The binder covered a mostly helical surface of Helicobacter shikimate kinase, where a patch of tyrosines and aliphatic side chains lay beside a charged, polar stretch. It was a 67-residue minibinder that met this surface with two helices.

Target sequence: MMGIKSASTKDNIILIGFMGSGKSSIGEFLSRKISYDFIDSDKKISEITKLSISEIFHLYGEQYFRILEKDFITQYKNIKKHIIATGGGMPIFNDVRGMGKIFFLKADFEVLYHRICNTNTRPLLQNKQKTYEIFMQRQEKYHQSSDYIINANQSIEKITEDILKILNPSSDT

Starting binder: QSKKEFRKAFRKFFKEMDEALESFIKRNEKKMRKRGDSEEDIDRFEVRVNRFIAAFLIALIQFVRDN

Predicted complex (target, then binder):
Amino acid sequence: MMGIKSASTKDNIILIGFMGSGKSSIGEFLSRKISYDFIDSDKKISEITKLSISEIFHLYGEQYFRILEKDFITQYKNIKKHIIATGGGMPIFNDVRGMGKIFFLKADFEVLYHRICNTNTRPLLQNKQKTYEIFMQRQEKYHQSSDYIINANQSIEKITEDILKILNPSSDT
Amino acid sequence: QSKKEFRKAFRKFFKEMDEALESFIKRNEKKMRKRGDSEEDIDRFEVRVNRFIAAFLIALIQFVRDN
């Protein structure tokens, strides 16, 4: 049928931001709304290695994890019709531009820290002060790597709505 | 051998592997451009090398874990 374009890598949606920003939850919710497939890079790396992210860091070191992140980017930069939630370090240690439309899910440190403390997801973060230092070190790079900045202090529904408005700006209102 | 010594050795190994991989890819991409290979062929080369090395390292780690 004429009028349906083939998907391109430029139509992929790349979610970046600090841990606790909701990348995986937003990505899953958004994928159901627009019928895109969803991949979380950290989960994919864990599946492939049969190791948790914390096991990788503790047993084999950060550099092994960065090799695996580079492999993920290489493998998935030409995929189509995907939403990719990235690990918090991926846009810090790699060039993620060109993988798709990049949305920085930006939230206040206190909001993110509260979310992190309610989960068991990042054993390398030992205390609030160290977490804040890493947060501050990364904000400028997240901003520079992104095409769009989304207020992630909001509900999943509102964040998704904001992303959808950017994806479909010509919708009749 | 202590677990600490193994972890230190692994961290050194992976650092050296990452540096060597980057250098190998860069050198070969430079050669490919000089002989007129397309950017698509160069990208495929980088993909193949990265995929091979990651698969090799995953298998190596699994072997070490099983022994």
């Amino acid at each position: 049928m004429m009028g349906i374009k083939s998907a391109s890598t430029k139509d992929n949606i790349i979610l970046i931001g600090f841990m606790g920003s909701g990348k995986s939850s937003i990505g899953e919710f958004l994928s159901r709304k627009i019928s895109y497939d969803f991949i979380d890079s950290d989960k994919k790396i864990s599946e492939i290695t049969k190791l948790s992210i914390s096991e990788i860091f503790h047993l084999y070191g950060e550099q092994y994890f960065r090799i695996l992140e580079k492999d993920f980017i290489t493998q998935y930069k030409n995929i189509k019709k995907h939403i990719i939630a990235t690990g918090g370090g991926m846009p810090i240690f790699n060039d993620v531009r060109g993988m798709g439309k990049i949305f920085f899910l930006k939230a206040d440190f206190e909001v993110l820290y509260h979310r992190i403390c309610n989960t068991n997801t990042r054993p390398l973060l030992q205390n609030k002060q160290k977490t804040y230092e890493i947060f501050m070190q990364r904000q400028e790079k997240y901003h520079q790597s992104s095409d769009y900045i989304i207020n992630a202090n909001q509900s999943i529904e509102k964040i998704t709505e904001d992303i959808l408005k950017i994806l479909n700006p010509s919708s009749d209102t | 051998q202590s677990k600490k010594e193994f972890r230190k050795a692994f961290r050194k190994f992976f650092k050296e592997m990452d540096e060597a991989l980057e250098s190998f890819i860069k050198r070969n991409e430079k050669k490919m451009r000089k002989r007129g290979d397309s950017e698509e062929d160069i990208d495929r080369f980088e993909v193949r090398v990265n995929r091979f090395i990651a698969a090799f390292l995953i298998a190596l780690i699994q072997f070490v874990r099983d022994n």

All structures and outcomes were computed rather than measured, with each change judged from the predicted interface.

On the binder's first helix, F10 and F14 lay against target Y60, R11 reached the target backbone, and D18 paired with target K70. On the second, L57, I58 and I61 covered the patch around target Y64, I67 and L68, while R51 and D43 formed salt bridges with target D71 and K77. This binder was the initial working design, and each mutant was built on and compared with the working design of the moment.

R11L+V47I ranked far lower. R11 had hydrogen-bonded to the backbone of target F57 and H58, and V47 had rested on target T74. Leucine cannot make those side-chain bonds and isoleucine needs more room, but the mutant could not be placed reliably, so either might have been responsible.

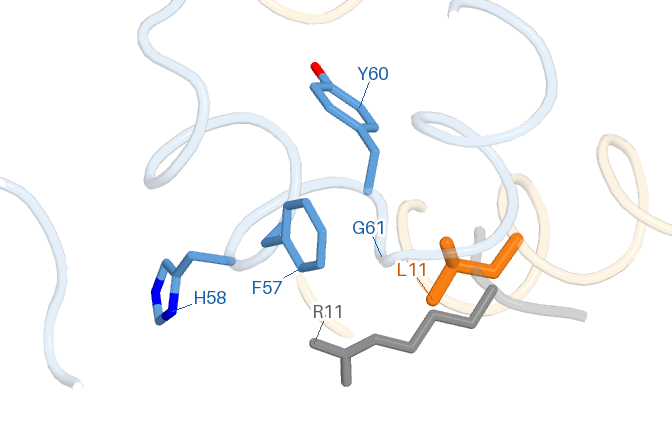
R11L near target F57, H58, Y60 and G61, with the old side chain gray, the new one orange and target residues blue. Each close-up shows one of several predicted models, with close polar atoms joined by dashes; a bond that most other predictions lack is treated as absent in the text.

With A54K+I61A, predicted affinity fell sharply. A54 had sat against target D71, and I61 against target Y60 and Y64. No dependable binding mode emerged; lysine may have been too long for its site, or alanine too small to cover the tyrosines.

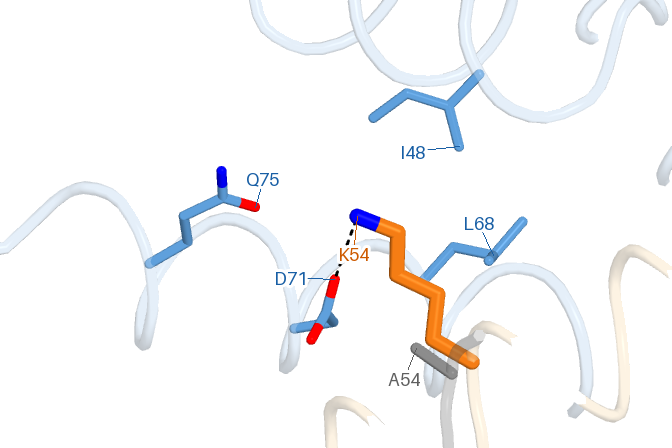
A54K among target I48, L68, D71 and Q75.

R7S+I58T was expected to hurt. S7 hydrogen-bonded to the backbone of target L59 but lacked arginine's contact with target H58. T58 kept target T49 and bonded to target Y64, while losing target L68. The new polar contacts apparently did not repay the lost packing, and the D18 salt bridge also opened.

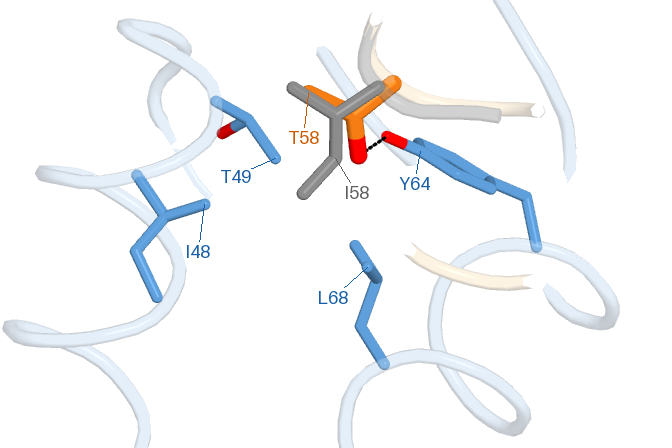
I58T with target I48, T49, Y64 and L68.

R7K+R51E was predicted to destabilize the complex greatly. K7 only grazed target H58 and L59. R51's salt bridge to target D71 and hydrogen bond to target Q75 gave way to a backbone bond with that aspartate. Placing an acid beside an acid was a plausible cost, though it was not tested alone.

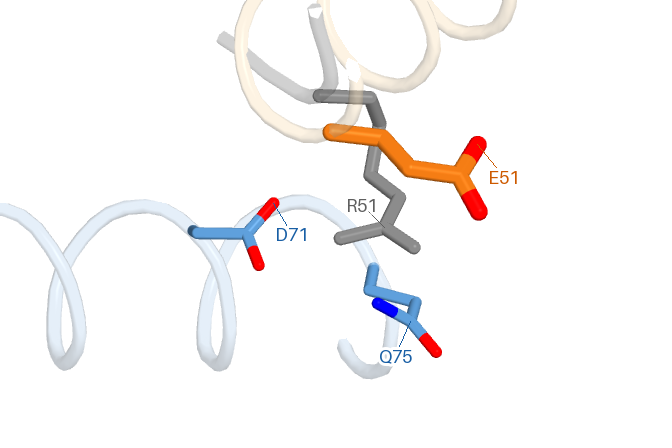
R51E beside target D71 and Q75.

R7V lowered predicted affinity. Valine lay against target L59 and Y60 instead of H58 and L59, and farther along the helix D18 lost target I67 and K70. Arginine's long side chain may have helped hold the first helix in position.

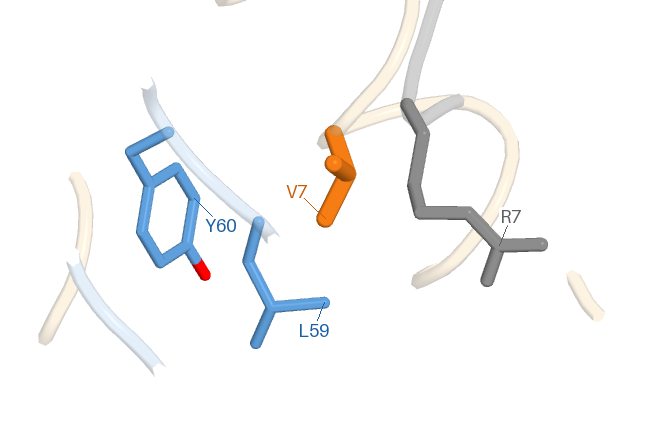
R7V near target L59 and Y60, with the old binder overlaid on the new pose.

K15L ranked lower. Leucine made fuller contact with target Q63 than lysine had, but the salt bridge from D18 to target K70 disappeared. Nonpolar contact with a polar side chain seemed a poor exchange for it.

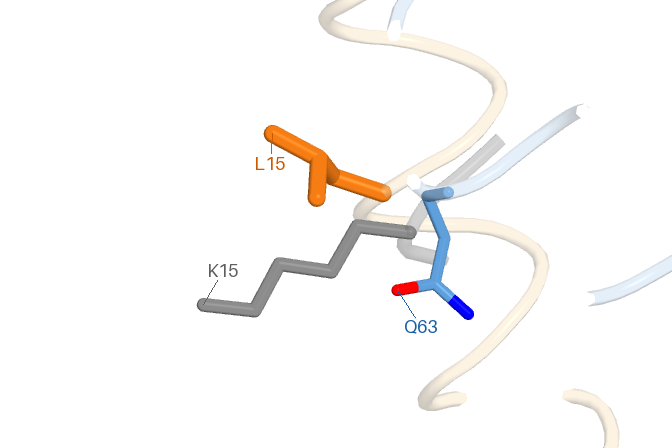
K15L next to target Q63.

Predicted affinity fell with D18E+D43E. Both replacements preserved charge, yet neither preserved its salt bridge: E18 merely skimmed target Q63 and I67, and E43 hardly reached target K77. Pairing with these lysines appeared to depend on side-chain length too.

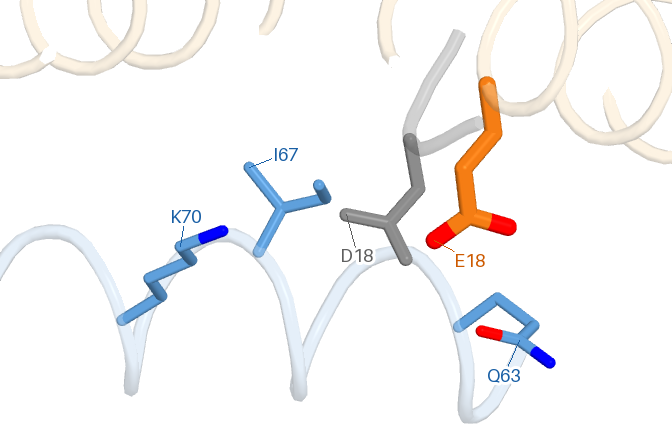
D18E with target Q63, I67 and K70.

D18L was predicted to destabilize the complex. Leucine gave up the bridge to target K70 and settled on target Y64 and I67. The binder shifted, and R11 lost its bonds to the target backbone, suggesting that the hydrophobic patch had drawn the helix out of register.

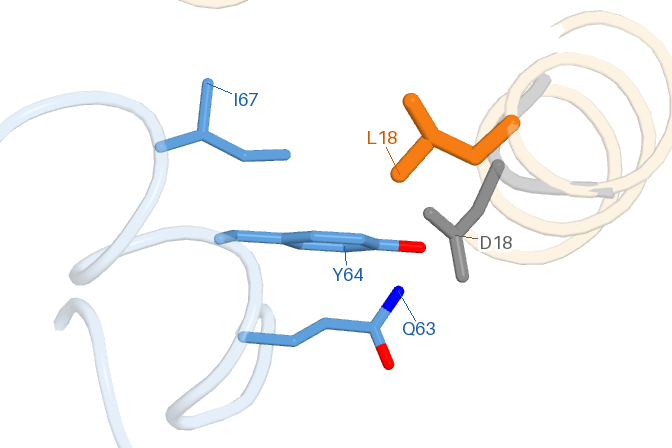
D18L near target Q63, Y64 and I67, with the old binder overlaid on the new pose.

D43T+I58K was expected to hurt badly. It removed the charge that paired with target K77 and put a charge where isoleucine had met target T49 and L68. Either could have mattered, and the modelled placement was too uncertain to separate them.

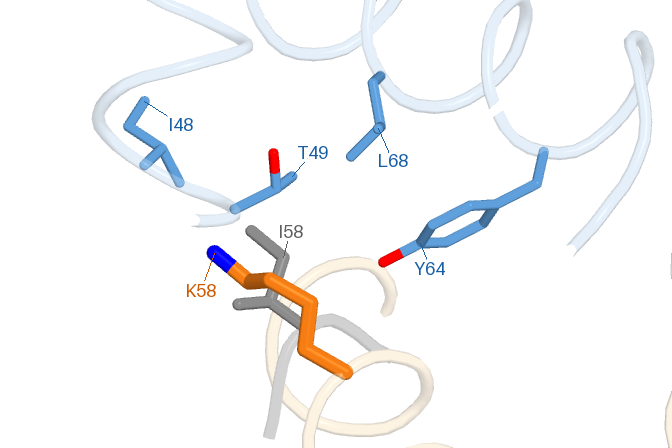
I58K among target I48, T49, Y64 and L68.

E46S+R65I ranked lower. Binder position 46 had no consistent target contact before or after. R65 had lain along target L51, which the shorter isoleucine scarcely reached, and R11 lost its bond to target F57. These losses pointed tentatively to R65I.

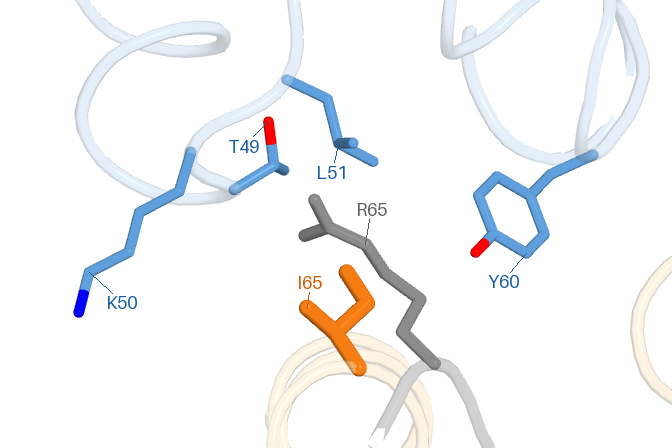
R65I near target T49, K50, L51 and Y60.

With V47A, predicted affinity rose. Alanine kept valine's contact with target T74 and added a backbone hydrogen bond to target Q75. Binder K15, M17 and E46 also gained contacts with target Q63, I67 and T74, respectively. A smaller side chain, and one that favors helices, probably let the binder settle closer. This mutant became the working design.

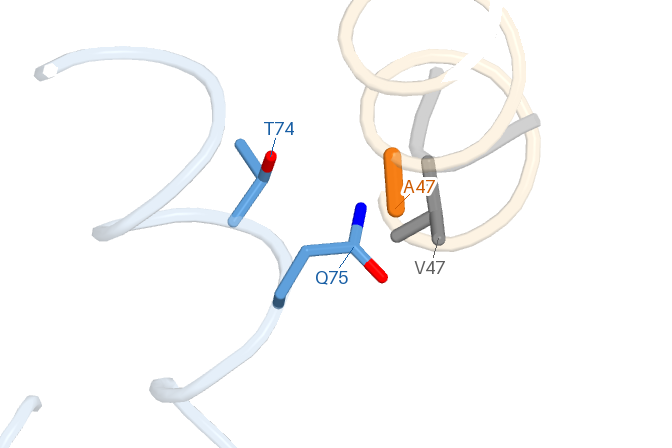
V47A beside target T74 and Q75.

L21Q+N50A ranked far below the new working design. N50 now lay against target K70 and D71, which alanine only brushed, while binder position 21 remained marginal to the interface. M17 and E46 lost their recent contacts. Removing a polar side chain from this charged stretch may have been costly, although L21Q could have contributed.

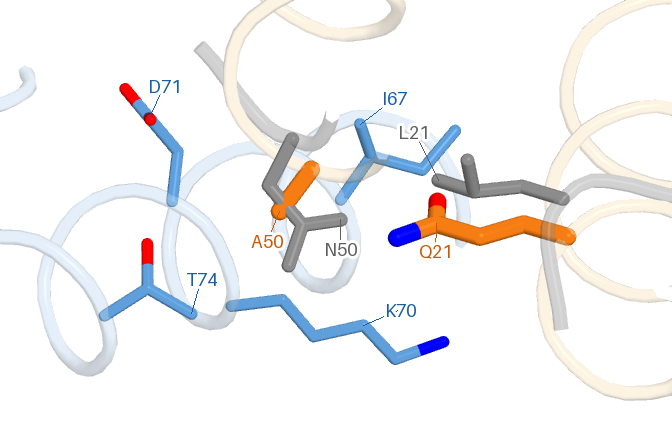
N50A and L21Q with target I67, K70, D71 and T74.

L21F was expected to hurt. Leucine's faint contact with target I67 vanished, and binder K15, M17 and N50 lost contacts as well. The larger ring presumably acted indirectly, perhaps by altering how the binder's helices fitted together.

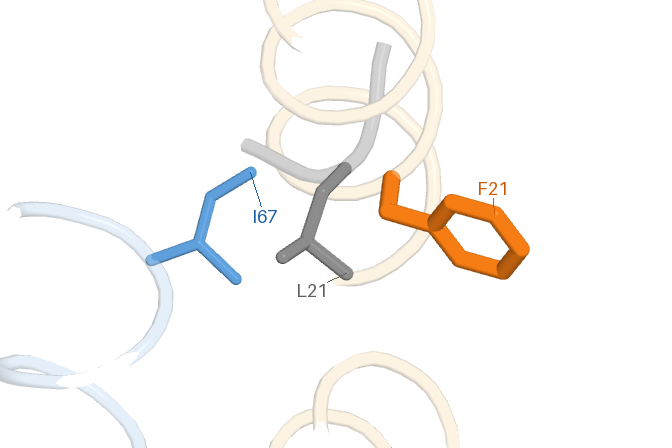
L21F near target I67.

Predicted affinity fell steeply for D43E+R51Q. E43 no longer engaged the target, and neutral Q51 made only glancing contact with target D71. The second helix thus lost its salt bridges to target K77 and D71 together, leaving the share of each unknown.

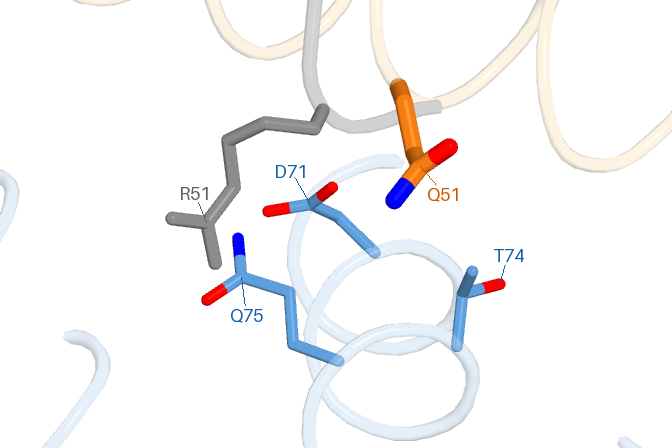
R51Q with target D71, T74 and Q75.

I58K on its own was predicted to destabilize the complex severely. Isoleucine had nestled among target I48, T49 and L68; lysine instead paired with target D71, and the first helix lost contacts with target Y60 and I67. A new salt bridge seemed no substitute for filling this largely nonpolar site.

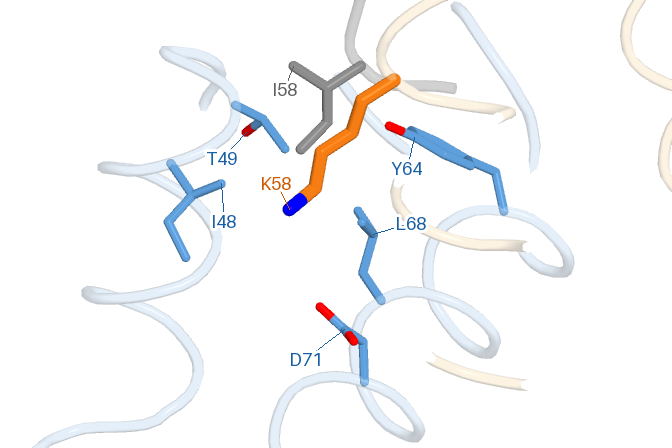
I58K with target I48, T49, Y64, L68 and D71.

K15L, now on the V47A background, ranked far lower. Here lysine rested on target Q63, whereas leucine made no lasting contact, and binder M17 and D18 came away from target I67. Leucine had been unfavorable whether or not it touched the glutamine, so it may have disturbed the seating of the helix as a whole.

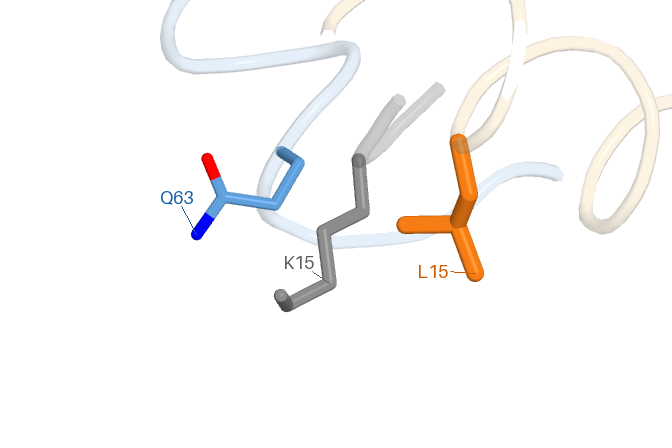
K15L beside target Q63.

M17L+L57V was expected to help. L17 kept methionine's contact with target I67, while V57 stayed on target Y64 and let go of target I67. D18 gained target Q63, although K15 lost it and I58 lost target T49. More compact hydrophobic side chains may have fitted better, but the contacts did not clearly explain the gain or single out either replacement. Both were carried into the working design.

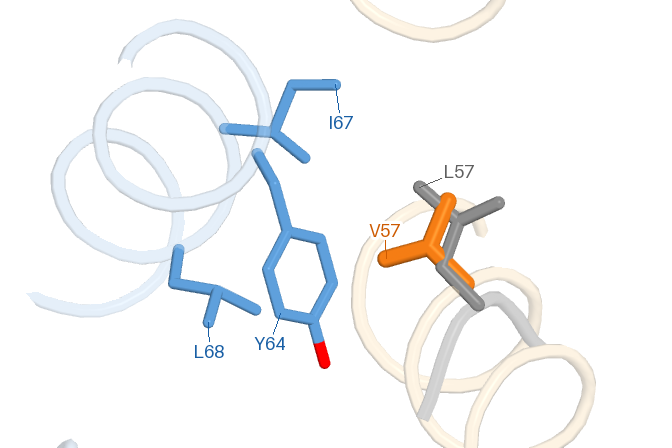
L57V near target Y64, I67 and L68.

R11Q left predicted affinity about the same. Glutamine lost the backbone bond to target F57 but kept the one to target H58, and lay against target Y60 and G61. A neutral hydrogen-bond donor seemed sufficient, though the working design retained R11.

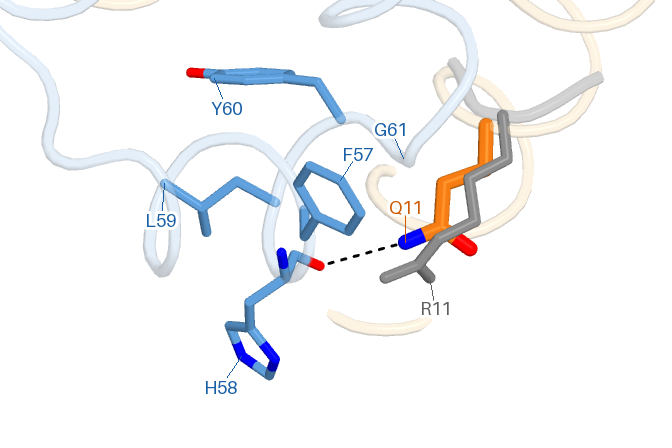
R11Q with target F57, H58, L59, Y60 and G61.

Q62A ranked about level with the working design. Neither side chain at this second-helix position engaged the target consistently, which fitted the lack of effect. The replacement was not kept.

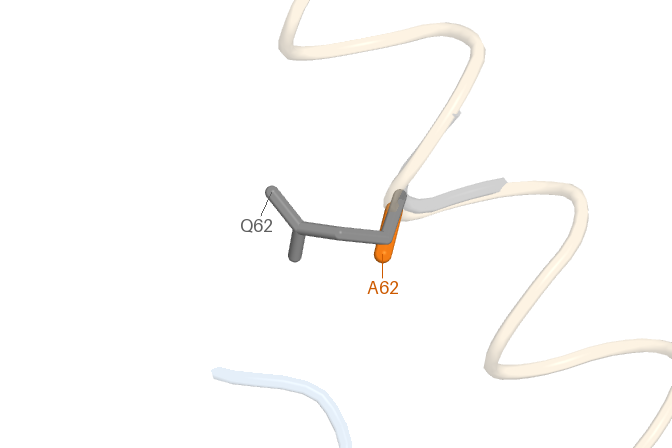
Q62A, with no target residue close enough to be drawn.

The best design overall was V47A+M17L+L57V, which ranked far higher than the starting binder.

Final binder: QSKKEFRKAFRKFFKELDEALESFIKRNEKKMRKRGDSEEDIDRFEARVNRFIAAFVIALIQFVRDN

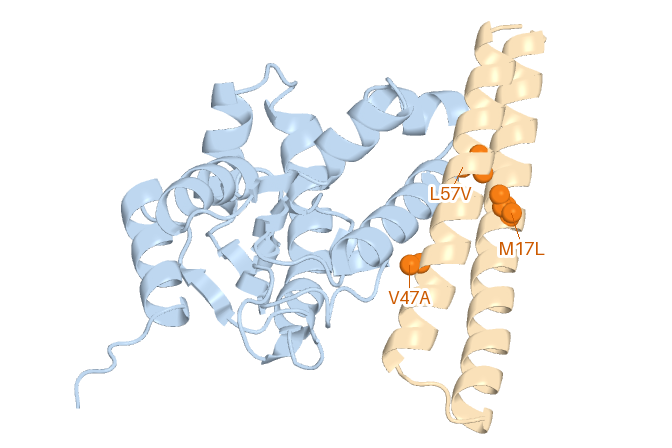
The whole final complex, with the target pale blue, the binder pale orange and side chains that differ from the start as orange spheres.

The predictions favored a binder with a hydrophobic center: aromatic F10 and F14 and aliphatic I61 over the target's Y60 and Y64 patch, I58 against target I48 and L68, and the compact pair L17 and V57 on target I67 and Y64. Toward the polar stretch they favored a small side chain at binder position 47, the only gain traced to a single replacement, with A54 and polar N50 retained nearby.

Around that center, the preferred designs kept aspartates at binder positions 18 and 43 for target K70 and K77, R51 for target D71, and a hydrogen-bond donor at position 11 for the backbone of target H58. Long, basic R7, K15 and R65 remained at the edges. Single replacements argued against lysine at binder position 58, aliphatic side chains at 7, 15 and 18, and an aromatic ring at 21. Paired replacements argued, less directly, against lengthening the aspartates, removing the positive charge at 51, enlarging 54, or trimming 50, 61 and 65.